Antibody design against a Roseivirga helix-turn-helix protein

A tryptophan on a helix is the most distinctive residue of this site on a helix-turn-helix domain-containing protein from Roseivirga. The binder is an antibody Fv. All structures and outcomes here are computed, not measured.

Target: MSKHNSNLNLQIIPEEQFNSRIDKIEGTLSELLEFVKHINKASVIPNMLTSDQVMEALNIKRWKFDQLIADGELEYIRKGRKIYVPEASIKQYFGIK

Starting heavy and light chains: VH: QVQLVQSGAEVKKPGSSVKVSCKASGGSLLNVFISWVRQAPGQGLEWMGWILPVTGTTNYAQKFQGRVIITADESSNTAYMELNSLKSEDTAVYYCAKRAQPIYIRGRKDYIRAFDIWGQGTMVTVSS VL: DIVLTQTPLSLPVSLGDQASISCRSSQSLLDSDGITWLHWYLQKPGQSPKLLIYKVSNRFSGVPDRFSGSGSGTDFTLKISRVEAEDLGVYFCSQIDETGAVTFGAGTKLELK

This is the structural model for those sequences.
Amino acid sequence: MSKHNSNLNLQIIPEEQFNSRIDKIEGTLSELLEFVKHINKASVIPNMLTSDQVMEALNIKRWKFDQLIADGELEYIRKGRKIYVPEASIKQYFGIK
Amino acid sequence: QVQLVQSGAEVKKPGSSVKVSCKASGGSLLNVFISWVRQAPGQGLEWMGWILPVTGTTNYAQKFQGRVIITADESSNTAYMELNSLKSEDTAVYYCAKRAQPIYIRGRKDYIRAFDIWGQGTMVTVSS
Amino acid sequence: DIVLTQTPLSLPVSLGDQASISCRSSQSLLDSDGITWLHWYLQKPGQSPKLLIYKVSNRFSGVPDRFSGSGSGTDFTLKISRVEAEDLGVYFCSQIDETGAVTFGAGTKLELK
């Protein structure tokens, strides 16, 4: 099965299930980034996500987010007490593009 | 290789507080889960909580919730555990331990989630 | 909280014996990704614990191949094929759950007869 022909495969098999999760994450990430750009007019993070935004986009809890950071799966930039995750780092972790 | 060196033994009175330090060398604590584990004399190991310094997130065992405060200081590469309202039952050796980073086996990342490096332990004695 | 029950609590052996230590959990340790985060530590007298086995059966770096771990679900075993003097001490099983909370078994003391 090619990615082009099964972009949103609703059938569950081991490899197809993994690919479906990746496609959902990519779609959610893209939508969140566009939403953030339009809502957060005073902020300069068009390609960066906060920890809360990452958790919401990936539908993960704080524990999982912290594991991704600690295991080096997500790159991050710190400004004071806040963490920002480049969109590219999330895509790289999941093998998107 | 990371090494964890803890502060020295302490003798405390009931009702007081203790703050134990855990200084890392050979690597940064910033991206590393640091746990505190205690061992009463002749007893087993008891997990108290952890911190991930980069996010500041802590997780405390229910038994210690409200009495334990785990912190980290990035500039000194040191984690701390403070235990308040001490009782004689808190007499124990207190260890800090770091969670192992993933390793690679034949090019594949292998996640461990176990404590690979432990401090030498700090004896805290609570007596009247 | 997940409870880990080790048996026996004391295991007297002669050098060269096989040894087997059991760890039983109060609930399945299989996580949502199909992984079991069950670990074994050895604490020698006067020392900090050291990691032996991670994720049921994987020997940590520098651990001799006479140590092996097995099990699934709720029942886990650590085996030592031929006990050496350096193996004496207290063995702990440990688990980490999907919230990051850690628990330990009460320990099994491996000691000479």
């Amino acid at each position: 099965m090619s990615k082009h022909n099964s972009n949103l495969n609703l059938q569950i098999i081991p490899e197809e299930q993994f690919n479906s999760r990746i496609d959902k994450i990519e779609g959610t990430l893209s939508e969140l980034l566009e939403f953030v750009k339009h809502i957060n007019k005073a902020s300069v993070i068009p390609n960066m996500l906060t920890s809360d935004q990452v958790m919401e986009a990936l539908n993960i809890k704080r524990w999982k987010f912290d594991q991704l950071i600690a295991d080096g799966e997500l790159e991050y930039i710190r400004k004071g007490r806040k963490i920002y995750v480049p969109e590219a780092s999330i895509k790289q972790y999941f093998g998107i593009k | 290789q990371v090494q964890l060196v803890q502060s020295g033994a302490e003798v405390k009175k009931p009702g007081s507080s203790v703050k134990v330090s855990c200084k890392a060398s050979g690597g940064s604590l910033l991206n590393v889960f640091i746990s505190w584990v205690r061992q009463a004399p002749g007893q087993g190991l008891e997990w108290m909580g952890w911190i991930l310094p980069v996010t500041g997130t802590t997780n405390y065992a229910q038994k210690f919730q409200g009495r334990v405060i785990i912190t980290a200081d990035e500039s000194s590469n040191t984690a701390y555990m403070e235990l308040n309202s001490l009782k004689s039952e808190d007499t124990a050796v207190y260890y800090c331990a770091k969670r192992a980073q993933p390793i690679y086996i034949r090019g594949r990342k292998d996640y461990i989630r176990a404590f690979d490096i432990w401090g030498q332990g700090t004896m805290v004695t609570v007596s009247s | 909280d997940i409870v880990l029950t080790q048996t026996p609590l004391s295991l007297p052996v002669s050098l060269g014996d096989q040894a087997s230590i059991s760890c039983r959990s109060s609930q399945s340790l299989l996580d949502s990704d199909g992984i079991t985060w069950l670990h074994w530590y050895l604490q020698k007298p006067g020392q900090s614990p050291k990691l032996l086995i991670y994720k049921v059966s994987n020997r940590f770096s520098g651990v001799p191949d006479r140590f092996s771990g097995s099990g699934s679900g709720t029942d886990f075993t650590l085996k030592i094929s031929r006990v050496e003097a350096e193996d004496l001490g207290v063995y702990f099983c440990s688990q980490i759950d999907e919230t990051g909370a850690v628990t330990f078994g009460a320990g099994t003391k491996l000691e000479l007869k």

Numbering is sequential along each chain. Binder residues are marked heavy or light; all others are the target's. Each step is compared with the parent sequence, the best design so far.

1. Would changing heavy leucine 52 to glycine and heavy threonine 55 to proline be preferred for engaging the target? Result: No, the parent sequence is predicted to bind far better. In CDR-H2, heavy Leu52 rests against Asp66 and Ala70, while heavy Thr55 hydrogen-bonds to Asp66 and touches Ile83. The variant has no reliable placement. Glycine removes a side chain and proline restricts the backbone, so either could unsettle the loop.

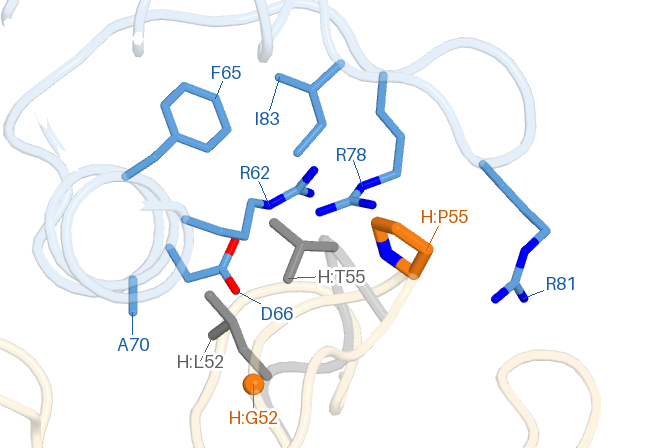
Heavy leucine 52 to glycine and threonine 55 to proline near Asp66, Ala70 and Ile83, with old side chains gray, new ones orange and target residues blue. Throughout, dashed lines are the polar contacts of just the one model drawn; the text counts only contacts that most of the models share.

2. What follows from heavy glutamine 101 to serine and heavy lysine 109 to leucine? Result: Decline, predicted to be large. In CDR-H3, heavy Gln101 hydrogen-bonds to the Ala70 backbone, and heavy Lys109 to the Asp71 backbone while forming a salt bridge with Glu73. The variant cannot be placed with confidence. Uncharged leucine probably suits this acidic patch poorly.

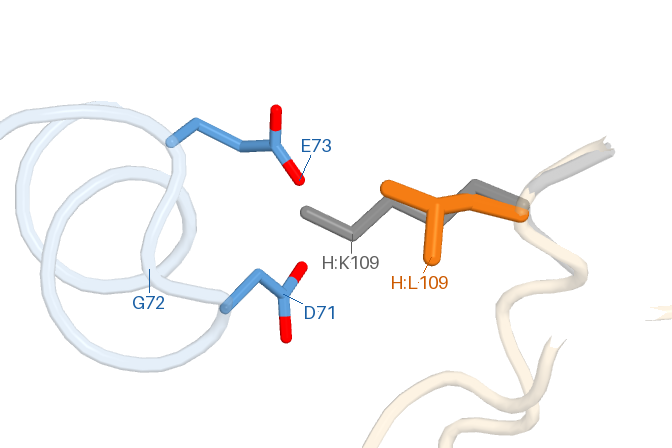
Heavy lysine 109 to leucine near Asp71 and Glu73, overlaid on the parent pose.

3. How does heavy asparagine 31 to aspartate, with heavy threonine 55 to alanine, compare in affinity? Result: It closely matches the parent sequence in the prediction. Heavy Asp31, in CDR-H1, preserves the hydrogen bond to Tyr76. Heavy Ala55 gives up the one to Asp66, suggesting that bond is dispensable. Neither change is kept.

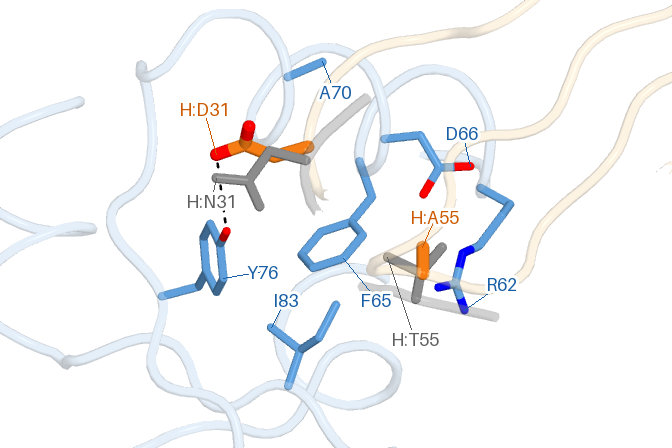
Heavy threonine 55 to alanine and asparagine 31 to aspartate near Asp66 and Tyr76.

4. Would heavy threonine 57 to serine and light glutamate 98 to aspartate be a gain or a loss? Result: A predicted gain, and both are kept. Heavy Ser57 still hydrogen-bonds to Asp66, with less packing. Light Asp98, in CDR-L3, retains the backbone hydrogen bond to Trp63. These contacts do not explain the improvement.

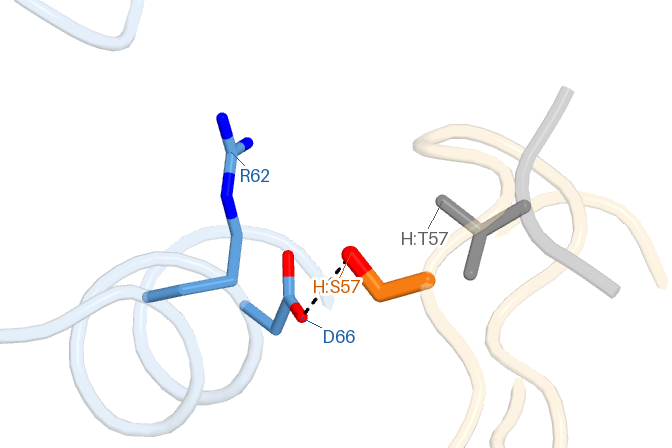
Heavy threonine 57 to serine near Arg62 and Asp66.

5. Up, down or flat: binding after heavy asparagine 31 to lysine and light isoleucine 96 to valine? Result: Up, as modelled, and both carry forward. Heavy Asn31 only grazes Ala70 and Tyr76 in this parent, whereas the longer lysine lies against Tyr76. Light Val96 brushes Trp63, where isoleucine had no lasting contact, and heavy Arg99 gains a hydrogen bond to Gln67. Either change could be responsible.

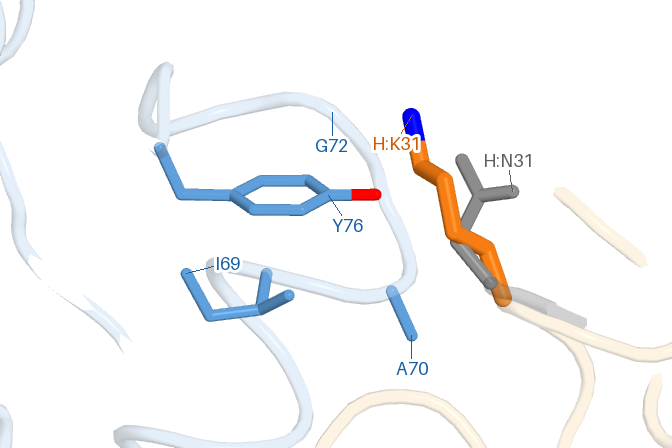
Heavy asparagine 31 to lysine near Ala70 and Tyr76.

6. Would you expect heavy arginine 108 to serine and heavy tyrosine 111 to asparagine to help? Result: No, they are predicted to hinder engagement. Heavy position 108 makes no stable contact either way. Heavy Tyr111 leans on Asp71 and hydrogen-bonds to Glu73, while the shorter asparagine scarcely reaches Asp71. Heavy Arg99 also loses its bond to Gln67, so the cause may lie in wider CDR-H3 adjustments.

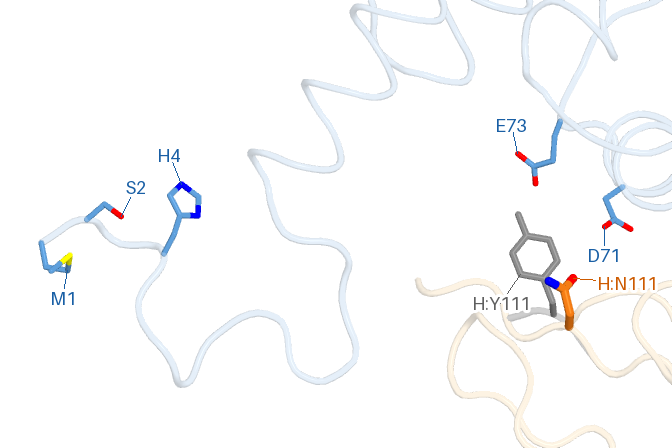
Heavy tyrosine 111 to asparagine near Asp71 and Glu73.

7. Would light threonine 99 to aspartate and light valine 102 to phenylalanine be preferred? Result: Yes, the variant is predicted to bind better and becomes the parent sequence. Light Thr99 only skims Trp63, but aspartate forms a salt bridge with Lys61. Light Phe102 packs against Trp63, which valine did not steadily reach, and light Val96 settles there too. Charge pairing and covering the aromatic ring plausibly both contribute.

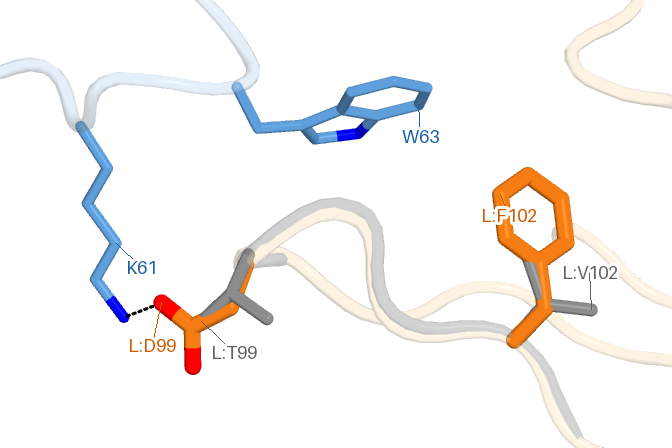
Light threonine 99 to aspartate and valine 102 to phenylalanine near Lys61 and Trp63, with the parent overlaid on the new pose.

8. What verdict describes heavy valine 54 to tyrosine with light aspartate 98 to glutamine? Result: Decline, a steep one by prediction. Heavy Val54 touches Tyr76; tyrosine also reaches Arg78 and Ile83. Light position 98 has only faint contacts before and after, but light Phe102 leaves Trp63. Added bulk at one edge may cost packing at the other.

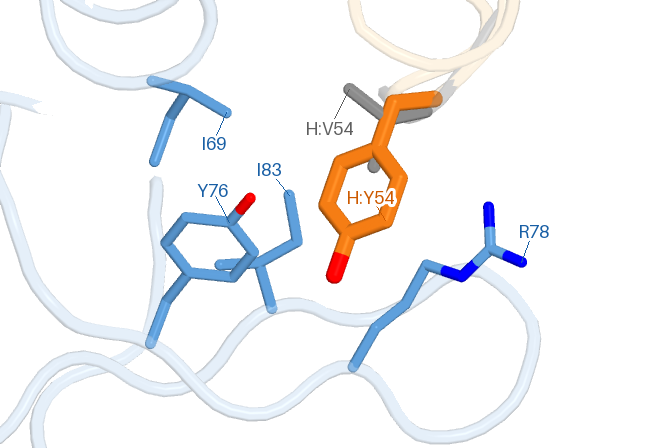
Heavy valine 54 to tyrosine near Tyr76, Arg78 and Ile83, with the parent overlaid on the new pose.

9. How does heavy glutamine 101 to arginine, with heavy lysine 109 to arginine, compare? Result: Predicted affinity is about equal, and the parent sequence stays. Heavy Arg101 reaches the Ala70 backbone, which glutamine no longer holds. Heavy Arg109 repeats lysine's bonds to Asp71 and Glu73, suggesting either positive side chain serves.

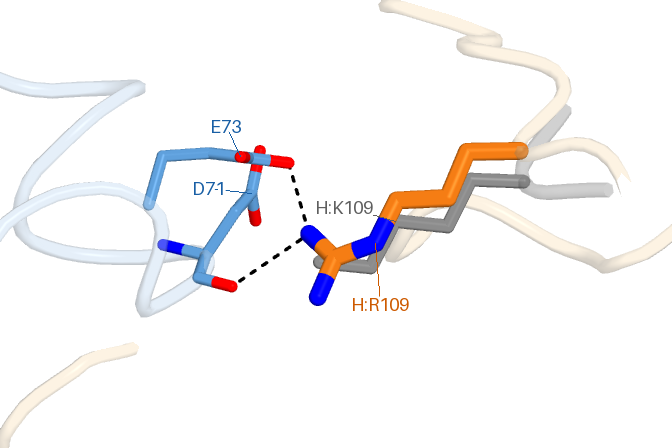
Heavy lysine 109 to arginine near Asp71 and Glu73.

10. Gain or loss: heavy arginine 99 to methionine and heavy tyrosine 111 to proline? Result: Neither, as computed, so the parent sequence stays. Heavy Met99 trades a hydrogen bond to Gln67 and a salt bridge with Asp71 for packing against Trp63. Heavy Pro111 loses tyrosine's contacts. Either those interactions matter little or the new hydrophobic contact compensates.

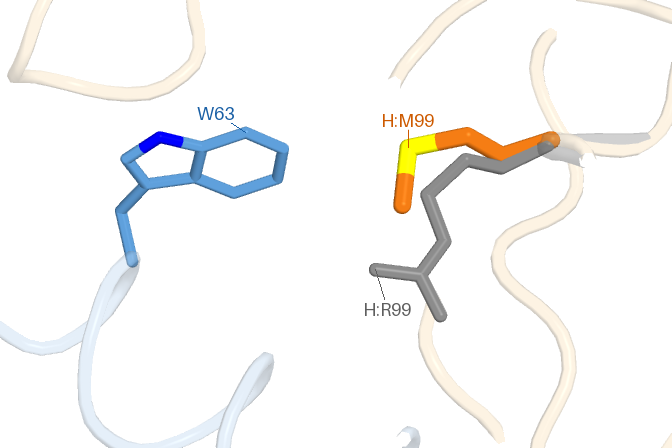
Heavy arginine 99 to methionine near Trp63, with the parent overlaid on the new pose.

11. Does binding go up, down or stay flat after heavy leucine 52 to isoleucine and heavy valine 54 to glutamine? Result: Sharply down in the prediction. Heavy Ile52 keeps Asp66 but loses Ala70. Heavy Gln54 adds a hydrogen bond to the Ile69 backbone, yet heavy Phe33 comes away from Asp66 and Gln67. The altered shapes may spoil the fit against the helix.

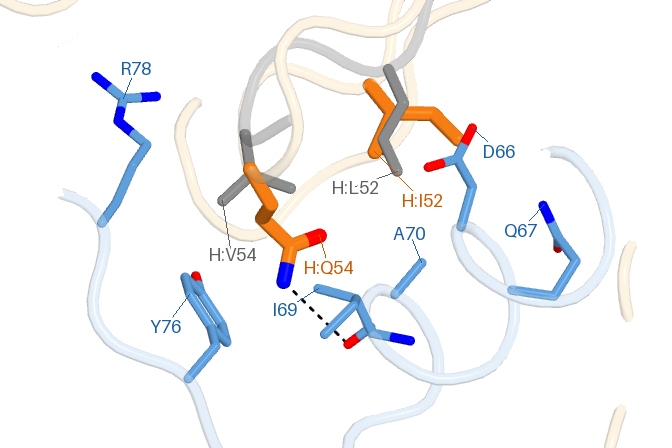
Heavy valine 54 to glutamine and leucine 52 to isoleucine near Asp66, Ile69, Ala70 and Tyr76.

12. Should heavy arginine 99 to glycine and light glycine 100 to isoleucine help? Result: No, engagement is expected to weaken. Heavy Gly99 loses Gln67 and Asp71 without the packing methionine offered. Light Ile100 presses on Trp63, which glycine only grazed, while heavy Phe33 loses Trp63 and Ala70. A cavity, crowding or both may be at work.

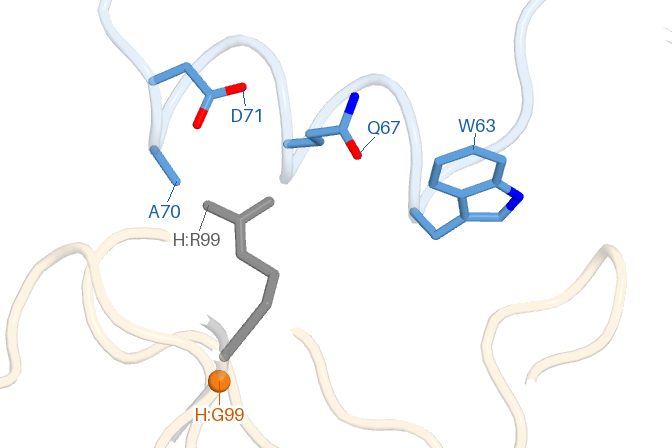
Heavy arginine 99 to glycine near Trp63, Gln67 and Asp71.

13. Would heavy proline 102 to arginine and heavy tyrosine 111 to isoleucine be preferred? Result: No, the prediction strongly favors the parent sequence. Both positions still touch Asp71. Heavy Arg102 adds a salt bridge with Glu73, but heavy Ile111 cannot hydrogen-bond there, and heavy Lys109 loses the Asp71 backbone. Since step 10 tolerates replacing heavy Tyr111, losing proline's rigidity is a plausible cause.

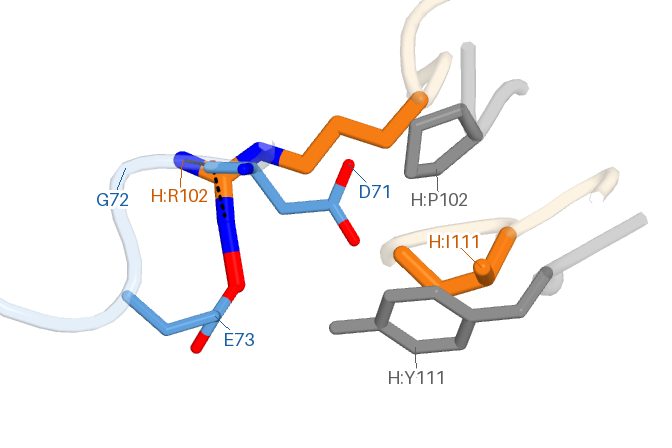
Heavy proline 102 to arginine and tyrosine 111 to isoleucine near Asp71 and Glu73.

14. What comes of heavy threonine 55 to histidine and light glycine 100 to lysine? Result: Decline, modelled as severe. Heavy His55 keeps the Asp66 hydrogen bond and adds others to Ser51 and Arg62, and light Lys100 lies against Trp63. However, the binder shifts, heavy Phe33 losing Trp63 and heavy Leu52 losing Ala70. The larger side chains may push it out of place.

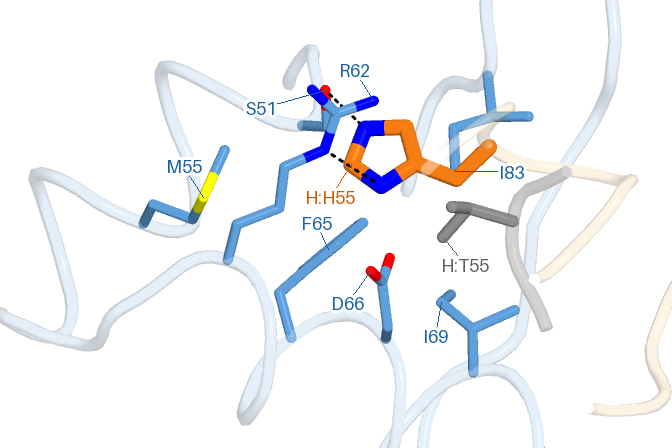
Heavy threonine 55 to histidine near Ser51, Arg62, Asp66 and Ile83.

15. How does heavy lysine 109 to arginine, with light phenylalanine 102 to proline, compare? Result: Its predicted affinity falls short. Heavy Arg109 maintains the bonds to Asp71 and Glu73. Light Pro102 loses Trp63, and the salt bridge from light Asp99 to Lys61 disappears. Arginine is tolerated in step 9, making the light change the likelier cause.

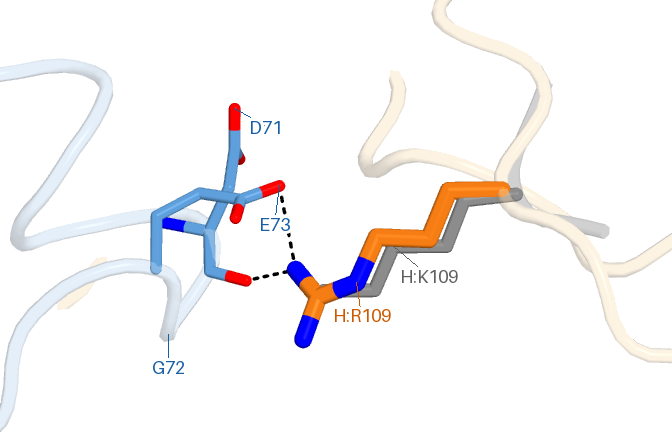
Heavy lysine 109 to arginine near Asp71 and Glu73, with the parent overlaid on the new pose.

16. Would heavy tyrosine 111 to lysine and light aspartate 99 to isoleucine be a gain or a loss? Result: A predicted loss. Heavy Lys111 swaps tyrosine's contacts for a salt bridge with Glu73, while light Ile99 cannot pair with Lys61. The binder moves and light Phe102 leaves Trp63, suggesting that the Lys61 bridge helps position CDR-L3.

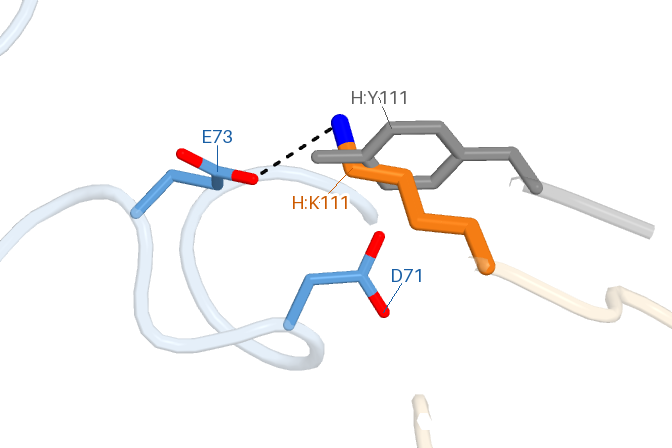
Heavy tyrosine 111 to lysine near Asp71 and Glu73.

The best design comes from step 7 and carries heavy Lys31 and Ser57 with light Val96, Asp98, Asp99 and Phe102. It is predicted to bind far better than the start, with a confidently modelled interface.

Final sequences: VH: QVQLVQSGAEVKKPGSSVKVSCKASGGSLLKVFISWVRQAPGQGLEWMGWILPVTGSTNYAQKFQGRVIITADESSNTAYMELNSLKSEDTAVYYCAKRAQPIYIRGRKDYIRAFDIWGQGTMVTVSS VL: DIVLTQTPLSLPVSLGDQASISCRSSQSLLDSDGITWLHWYLQKPGQSPKLLIYKVSNRFSGVPDRFSGSGSGTDFTLKISRVEAEDLGVYFCSQVDDDGAFTFGAGTKLELK

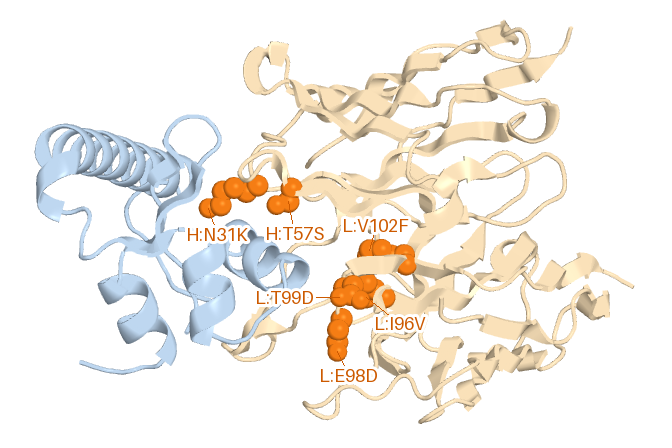
The final complex, with the target pale blue, the binder pale orange and side chains that differ from the start as orange spheres.

What does this target want? The predictions favor hydrophobic cover for Trp63, from heavy Phe33 and Trp50 and light Val96 and Phe102, with an acidic light 99 facing Lys61. Around Asp66, Ala70 and Tyr76, they favor leucine at heavy 52, compact side chains at heavy 54 and 55, and a small hydroxyl at heavy 57. At Asp71 and Glu73, they favor proline at heavy 102 and a positive heavy 109, while heavy 99 appears to accept arginine or methionine.

The predictions discourage bulk at heavy 54, heavy 55 and light 100, glycine at heavy 52 or 99, and proline at heavy 55 or light 102. New hydrogen bonds and salt bridges do not appear to repay disturbed packing along the helix. Because every step pairs changes, these preferences for single positions remain inferences.